# Side-chain swaps in a minibinder against a stress-response A/B barrel protein

The target was a stress-response A/B barrel domain-containing protein from Verrucomicrobiales.

Target sequence: MKNKYPLAQSLFILVMSFSLAVAHSEESKKATDAKLHQIGLVWLKDAGDEETRQKVIDAVHEFGRAIPEVKSAVVGTSAGQESPYLDTSYDLCFILTFEDEESRQRYNEHPVHQKAAQEVFLPLSEKLQFYLFVSQ

Starting binder sequence: MEELKFEVAGNKFRAYIENGMIYVVLEYNGKEITFAFGYDGSDSEETVEEVLDELFDFTKEVYEEDKDIDPFELWSKLSRFVKELQERLRSQ

The predicted pose of the binder on its target:
């Protein structure tokens, strides 16, 4: 192993815990204003089949309805415009919004997501591409 | 930027850093799955190589624990690892 995980020596042995709790509470509120967003691009094995496309769309809508950690779920197809600045090769794009990475991990472990992953996304897709970013 | 190619538990990976993003490309049962994470660390060749080597080592550890992990669970573990790695690098 080139680099083991040497933990930083950030031991906090502080005497005045209630003063720190107040300060941390205000900084935690500021830190939690940022949101975590997941973009998914899907290339389908059967791109011309509307039923296949609708199964993916329905699965994403179900994430928004059934999974509390999913604060927003948007899904659709390319807008149809062509430009050297636009990638229009994907069949579907979806965007999910979470409070933070811990929330996204609970989404990943949620039975609704696990079922869709195994029955919809993995079997119906030729290619998947995901981005994670934090809004400012 | 140079990419690191590796194979773990029969799955082929390519990893690289480009334009403020870490890309991990997985070939899984004949499909290409790409995970991209924001990266705010140094562009130096030494730091990039360190990040990619740590990704490789972590991926090996994940598969040692669960040889049959599915790609979405792998992605979840990579996401947490990348966040923690960047926090550690900032503190240096």
């Amino acid at each position: 192993m080139k680099n083991k995980y040497p933990l930083a020596q950030s031991l906090f042995i502080l005497v005045m815990s209630f003063s720190l709790a107040v300060a941390h509470s205000e900084e935690s509120k500021k830190a939690t204003d940022a949101k975590l967003h997941q973009i998914g691009l899907v290339w389908l094995k059967d791109a011309g089949d509307e039923e296949t496309r609708q199964k993916v769309i329905d699965a994403v809508h179900e994430f928004g309805r059934a999974i509390p950690e999913v604060k927003s779920a948007v899904v659709g197809t390319s807008a149809g415009q062509e430009s050297p600045y636009l990638d229009t090769s994907y069949d579907l794009c979806f965007i999910l919004t979470f409070e933070d990475e811990e929330s996204r991990q609970r989404y990943n472990e949620h039975p609704v997501h696990q079922k869709a992953a195994q029955e919809v996304f993995l079997p119906l897709s030729e290619k998947l591409q995901f981005y994670l970013f934090v809004s400012q | 930027m140079e990419e690191l190619k590796f194979e773990v538990a029969g799955n082929k990976f390519r990893a690289y850093i480009e334009n403020g993003m870490i890309y991990v490309v997985l070939e899984y049962n004949g499909k290409e799955i790409t995970f991209a994470f924001g990266y705010d660390g140094s562009d130096s060749e030494e730091t990039v190589e360190e990040v990619l080597d740590e990704l490789f080592d972590f991926t090996k550890e994940v598969y040692e624990e669960d040889k049959d992990i599915d790609p979405f669970e792998l992605w979840s573990k990579l996401s947490r690892f990348v966040k923690e790695l960047q926090e550690r690098l900032r503190s240096q």

All structures and outcomes described here were computed, and none was measured in an experiment.

Round 1. The binder received tyrosine in place of Ser79, a helix 2 residue that hydrogen-bonded to the target's Glu101. The swap was expected to hurt. The variant could not be placed reliably on the target, but a bulky ring may have been a poor fit where a short hydroxyl side chain had sufficed.

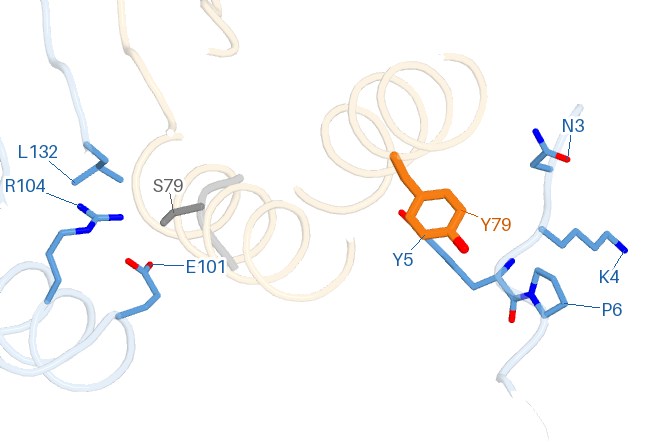
Tyrosine (orange) in place of Ser79 (gray), overlaid on the earlier pose, with target residues including Glu101, Arg104 and Leu132 in blue. Throughout, dashed lines are the polar contacts of just the one model drawn; the text goes by what most predictions agree on, which may be fewer bonds.

Round 2. This variant had tyrosine in place of both Phe35 and Phe72, leucine in place of Glu50 and histidine in place of Ser79. Phe35, on strand 4, lay against target Phe130, and Phe72, on helix 2, sat among target His113, Ala117, Leu122 and Phe130. Ser79 bonded to target Glu101, while Glu50 had no lasting contact. The result was a predicted loss, with no dependable pose. Burying hydroxyls in a largely nonpolar patch may have been costly, though no swap could be blamed individually.

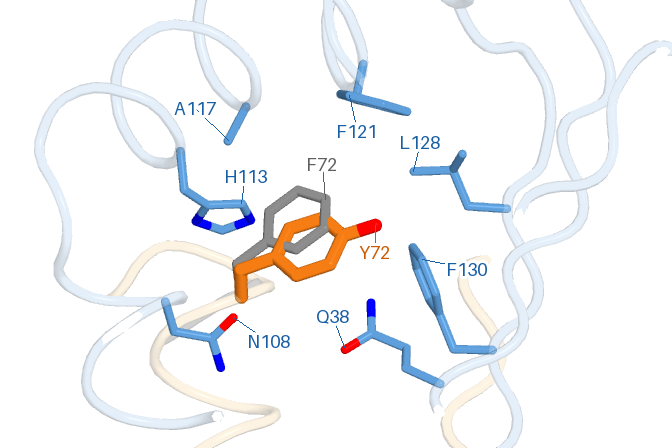
Tyrosine in place of Phe72, overlaid on the earlier pose near target His113, Ala117 and Phe130.

Round 3. Glutamine went in place of Thr34, asparagine in place of Glu50, phenylalanine in place of Glu54 and tyrosine in place of Phe81. Only Thr34 had engaged the target, resting against Gln129 and pairing its backbone with Leu128 and Phe130. The prediction was essentially unchanged, and the starting design was kept. Backbone pairing can tolerate different side chains, but the pose was too uncertain to show whether it survived.

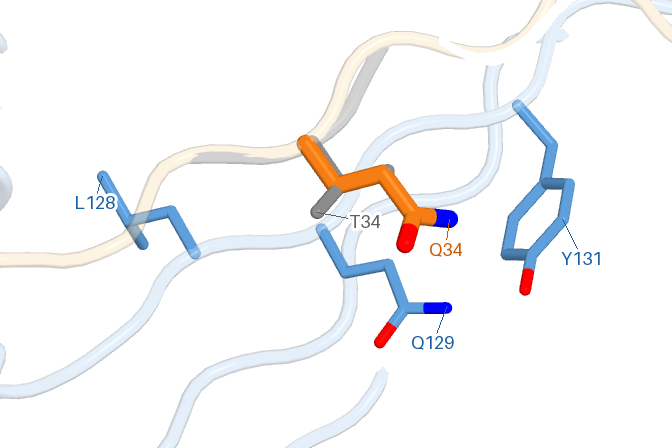
Glutamine in place of Thr34, beside target Leu128, Gln129 and Tyr131.

Round 4. The swaps were glutamine in place of Glu32 and tyrosine in place of Phe72. Glu32, on strand 4, formed a salt bridge with target Lys127 and a backbone bond with target Leu128, while Phe72 occupied the nonpolar patch. Together they were expected to hurt, and no clear binding arrangement emerged. The missing charge, the added hydroxyl or both could have been responsible.

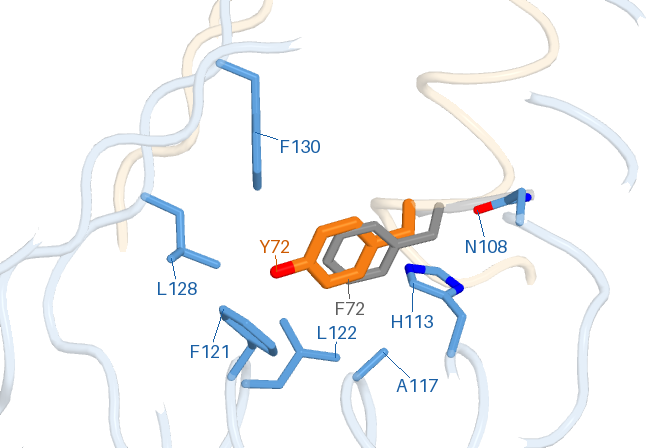
Tyrosine in place of Phe72, among target His113, Ala117, Leu122 and Phe130.

Round 5. The binder took valine in place of Ile33, asparagine in place of Asp70, glycine in place of Ser76 and isoleucine in place of Leu85. Ile33 had packed against target Leu128 and Phe130, Asp70 grazed target Gln118, Ser76 met target Gln105, and Leu85 had no stable target partner. A predicted loss followed, without a trustworthy pose. Shortening Ile33 might have loosened the packing, although that swap was never tested alone.

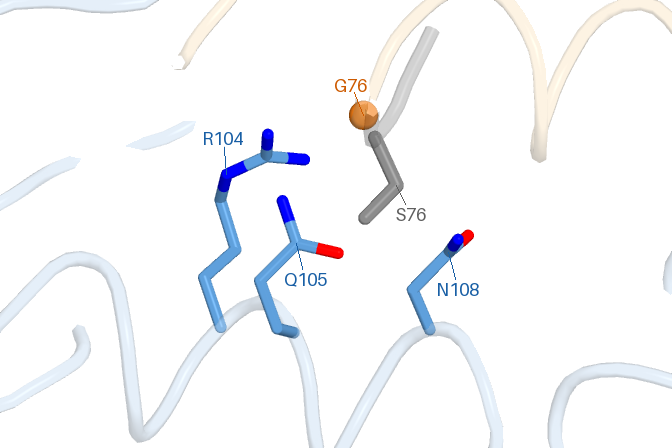
Glycine in place of Ser76, near target Arg104, Gln105 and Asn108.

Round 6. Helix 1 received arginine in place of Glu49 and aspartate in place of Glu50, neither of which consistently touched the target. The predicted effect was neutral, and the swaps were not retained. The new residues made no lasting contacts either, which probably explained why even a charge reversal mattered little.

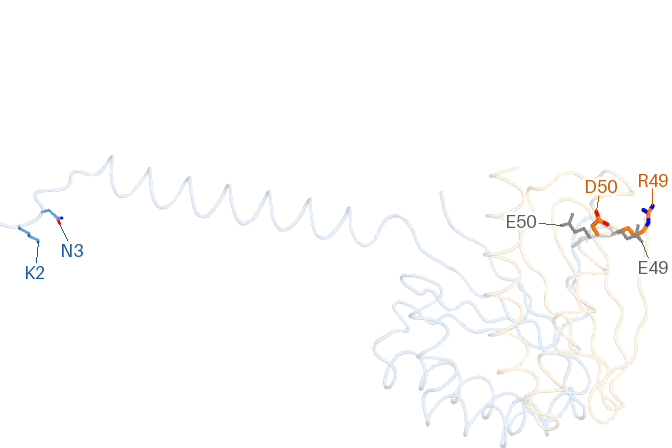
Arginine in place of Glu49 and aspartate in place of Glu50, with target Lys2 and Asn3.

Round 7. Histidine went in place of Phe37, which lay on strand 4 against target Leu132, and asparagine in place of Phe72, in the nonpolar patch. This pair was expected to hurt. The new contacts could not be resolved, but both swaps put polar groups where hydrophobic rings had been, a plausible cost.

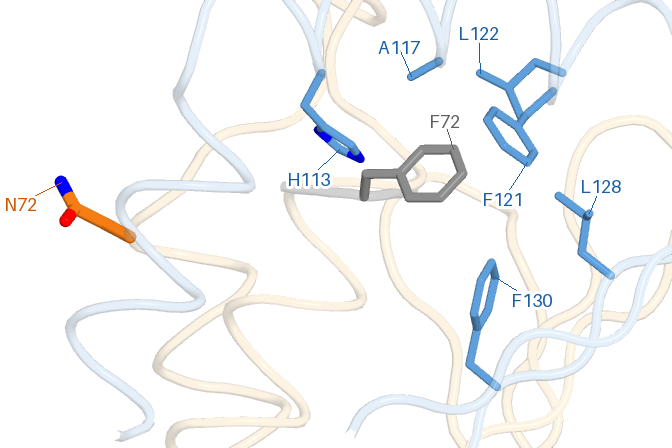
Asparagine in place of Phe72, overlaid on the earlier pose near target Ala117, Phe121, Leu122 and Phe130.

Round 8. The variant carried aspartate in place of loop residue Ser44 and, on helix 2, asparagine in place of Glu73, glycine in place of Ser76 and leucine in place of Arg80. Ser44 and Glu73 had no regular target partners, whereas Arg80 and the backbone of Ser76 hydrogen-bonded to target Gln105. A predicted gain made this the best design so far. Asn73 now bonded to target Asn108 and Gln114, Gly76 kept the backbone bond, and Leu80 rested against target Glu101 and Gln105. Binder Ser79 also reached Gln105, while binder Trp75 lost touch with target Leu132. Neutral side chains may have seated the helix better on this polar surface, but the credit belonged to the whole set.

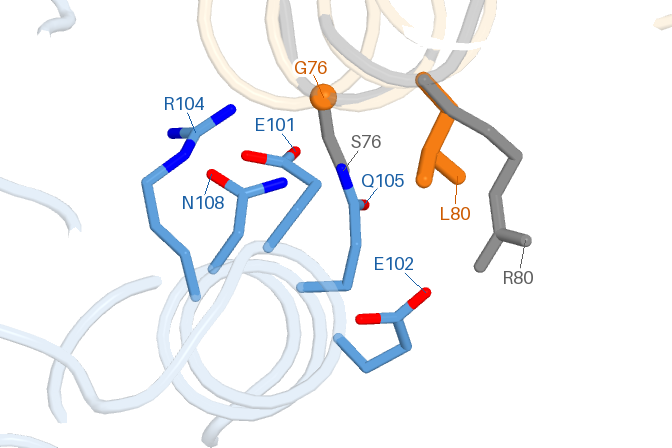
Glycine in place of Ser76 and leucine in place of Arg80, facing target Glu101, Arg104, Gln105 and Asn108.

Round 9. On this new background came tyrosine in place of Phe72, arginine in place of both Lys77 and Ser79, and isoleucine in place of Leu80. Phe72 filled the nonpolar patch, Ser79 bonded to target Glu101, Arg104 and Gln105, and Leu80 leaned on that same target helix. Lys77 had no persistent contact. The predicted loss was large, and the placement unreliable. Enlarging positions 72 and 79 was a likely cause, given the earlier rounds.

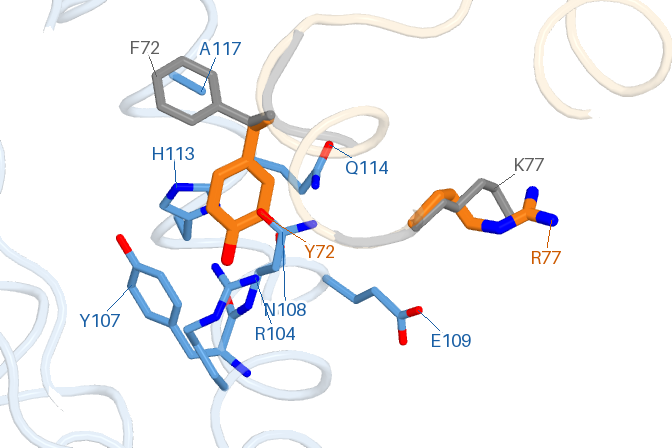
Tyrosine in place of Phe72 and arginine in place of Lys77, overlaid on the earlier pose near target Asn108, His113 and Gln114.

Round 10. The swaps were isoleucine in place of Glu2, a loop residue without a stable target contact, and phenylalanine in place of Trp75, which reached from helix 2 to target Gln38 and Phe130. They brought a large predicted gain and were carried forward. Phe75 kept those contacts and added target Leu132, against which binder Phe37 also packed again. Removing tryptophan's bulk may have let the surfaces settle together, though a contribution from Ile2 could not be excluded.

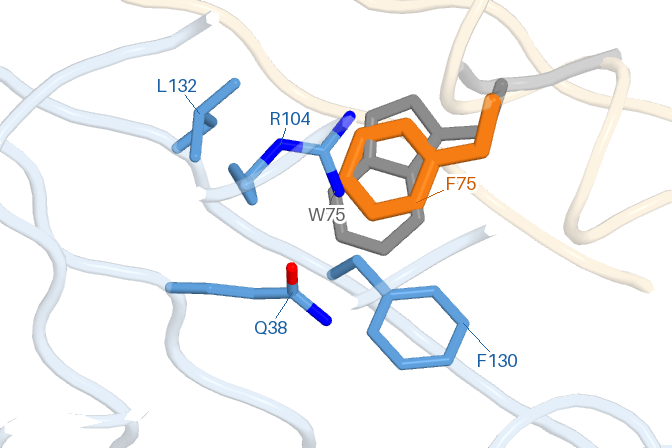
Phenylalanine in place of Trp75, with target Gln38, Arg104, Phe130 and Leu132.

Round 11. Proline went in place of Met21, tyrosine in place of Phe72, and methionine in place of both Phe75 and Leu80. Met21, on strand 3, had touched target Tyr131, both phenylalanines packed around target Phe130, and Leu80 now only skimmed target Glu101 and Gln105. The combination was expected to hurt badly, and it gave no credible pose. Proline, which lacks a backbone NH, may have disturbed the strand, or the changes at 72 and 75 may have spoiled the packing.

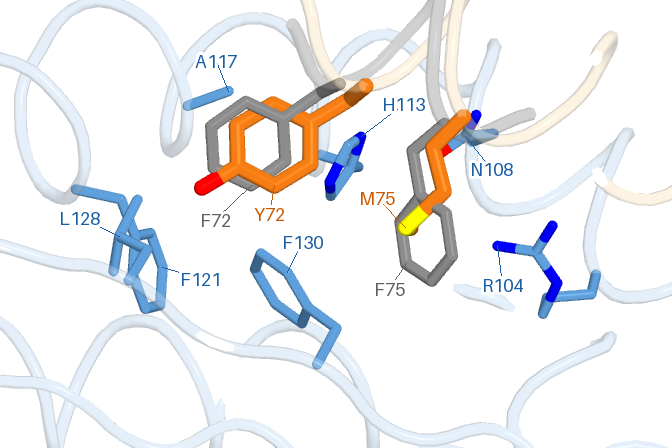
Tyrosine in place of Phe72 and methionine in place of Phe75, near target Arg104, His113, Phe121 and Phe130.

Round 12. The only swap was leucine in place of Ala15, a strand 2 residue with no sustained target contact. It was expected to help, and the variant became the best design so far. Leu15 did not engage the target either, so contacts did not explain the gain. Better packing within the binder was one possibility.

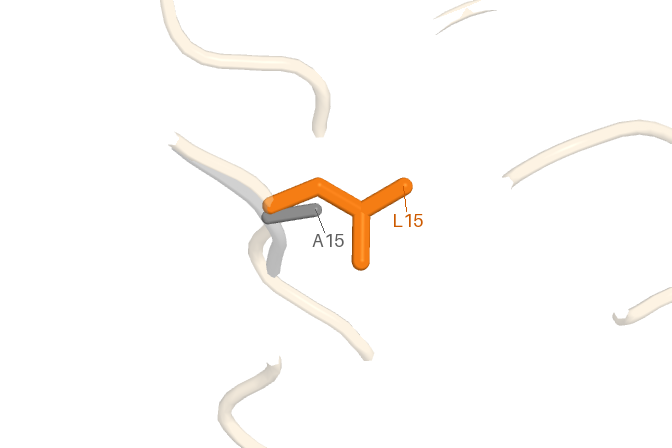
Leucine in place of Ala15, with no target residue near enough to draw.

Round 13. The binder received methionine in place of both Tyr23 and Ala36, tryptophan in place of Phe72 and glutamine in place of Leu80. Tyr23 brushed target Gln129 and Tyr131, and Leu80 brushed target Glu101 and Gln105. Ala36 touched target Tyr131 and paired with the backbone of target Phe130 and Leu132, while Phe72 sat in its patch. A large predicted loss resulted. The pose was uncertain, but tryptophan or the longer side chain at 36 could have crowded the interface.

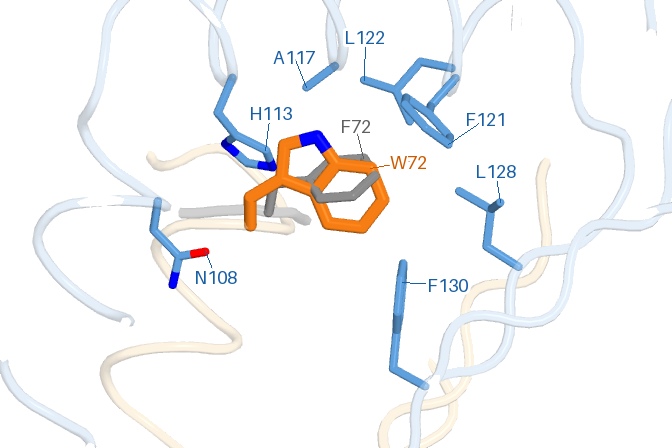
Tryptophan in place of Phe72, among target His113, Phe121, Leu122, Leu128 and Phe130.

Round 14. Strand 4 took glutamine in place of Lys31 and tyrosine in place of Phe37. Lys31 touched target Leu122 and Glu126 and bonded to the Leu122 backbone, close to the like charge of target Lys45. Phe37 lay against target Leu132. The outcome was a predicted loss. Gln31 bonded to the backbone of target Leu122 and Ser125, Tyr37 still met Leu132, and binder Glu32 added a backbone bond to target Glu126. However, binder Phe75 came away from target Gln38 and Phe130, suggesting that new hydrogen bonds and relief of charge repulsion did not offset a poorer fit elsewhere.

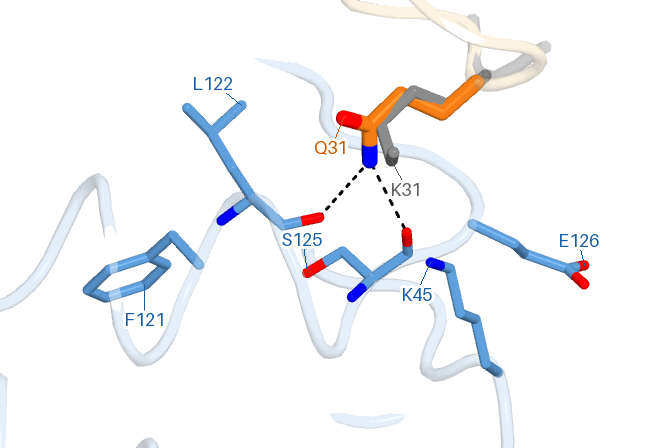
Glutamine in place of Lys31, with target Lys45, Leu122, Ser125 and Glu126.

Round 15. Serine returned in place of Gly76, whose backbone bonded to target Gln105. The prediction hardly moved, so glycine stayed. Ser76 added a side-chain bond to Gln105 and touched target Asn108, but binder Phe72 lost its backbone bond to Asn108 and binder Ser79 its bond to Gln105. These changes may have cancelled out, and glycine did not appear essential.

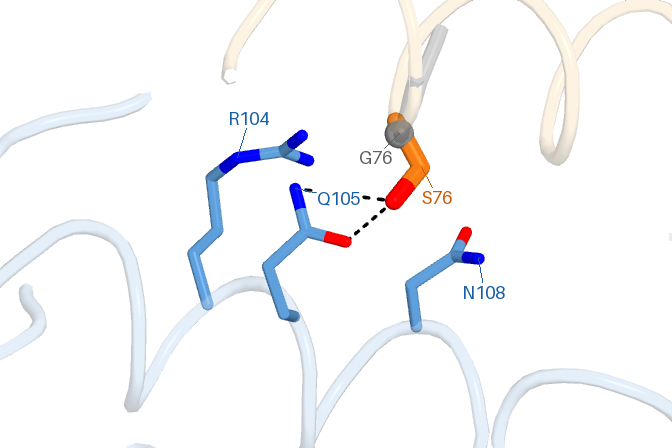
Serine in place of Gly76, beside target Arg104, Gln105 and Asn108.

Round 16. Proline went in place of Phe75, which at this stage packed against target Gln38 and Phe130. The swap was expected neither to help nor to hurt, and it was not kept. The binder shifted, leaving Pro75 in only glancing contact with target Arg104 and Leu132. Binder Tyr28 and Asn29 gained bonds to target Gln118, and binder Lys31 moved its bond from the backbone of target Leu122 to that of Ser125. Packing against target Glu126 and Lys127 was lost. The new arrangement may have compensated for the missing ring.

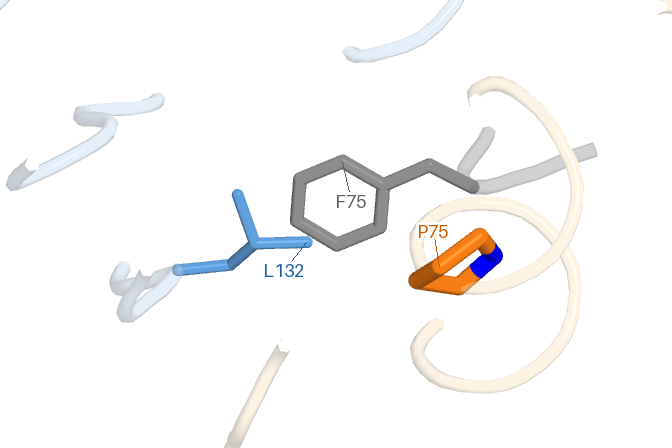
Proline in place of Phe75 near target Leu132, with the old binder overlaid on the new pose.

Round 17. The variant had arginine in place of both Tyr23 and Lys83, phenylalanine in place of Glu32 and glycine in place of Pro71. Tyr23 had grazed target Gln129 and Tyr131, Lys83 touched target Glu101, Glu32 lay along target Lys127 and Leu128, and Pro71 rested on target Leu122. The predicted loss was large, with no well-defined pose. Glycine may have loosened helix 2 and removed packing, and losing the acid beside Lys127 could also have contributed.

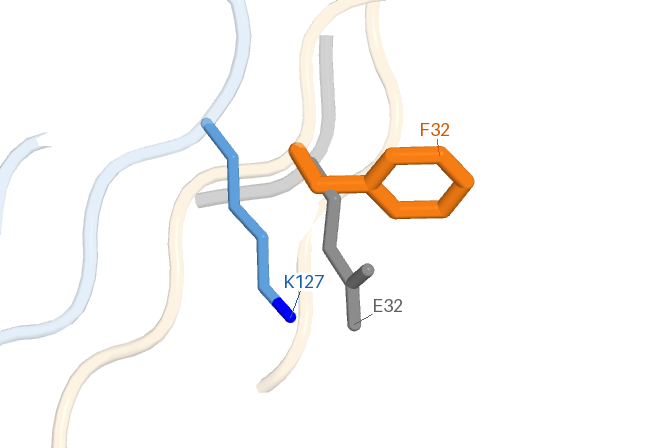
Phenylalanine in place of Glu32, overlaid on the earlier pose beside target Lys127.

The best design overall came from round 12 and represented a large predicted gain over the start, with a confidently modelled interface. It carried the new residues Ile2, Leu15, Asp44, Asn73, Phe75, Gly76 and Leu80.

Final binder sequence: MIELKFEVAGNKFRLYIENGMIYVVLEYNGKEITFAFGYDGSDDEETVEEVLDELFDFTKEVYEEDKDIDPFNLFGKLSLFVKELQERLRSQ

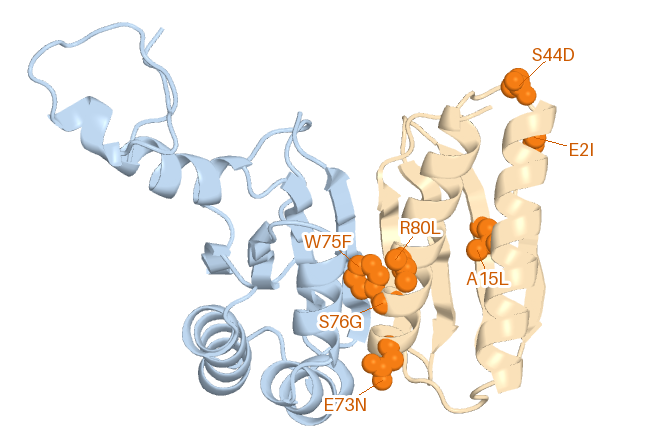
The final complex, with the target in pale blue, the binder in pale orange and the side chains that differ from the start as orange spheres.

The predictions favored a binder that paired a strand with the target's sheet and laid a helix beside it. On strand 4, the backbones of Glu32, Thr34, Ala36 and Gly38 bonded to target Leu128, Phe130 and Leu132. Hydrophobic Ile33, Phe35 and Phe37 covered those same residues, Met21 covered target Tyr131, and Lys31 reached the backbone of target Leu122.

On binder helix 2, they favored phenylalanine at 72, next to Pro71, for the patch formed by target His113, Ala117, Phe121, Leu122, Leu128 and Phe130. Every variant with tyrosine, asparagine or tryptophan there was a predicted loss, although each carried other swaps too. Position 75 seemed to suit something smaller than tryptophan, with phenylalanine retained and proline tolerated in a shifted pose. Toward the target's polar helical surface, the preference appeared to be for compact, neutral residues: asparagine at 73, glycine or serine at 76, and serine at 79. Away from the interface, leucine was favored over alanine at 15.

The predictions argued against bulk at binder position 79 and against extra size or polarity at 72. More tentatively, they also disfavored shortening the hydrophobic side chains of strand 4 or making them more polar.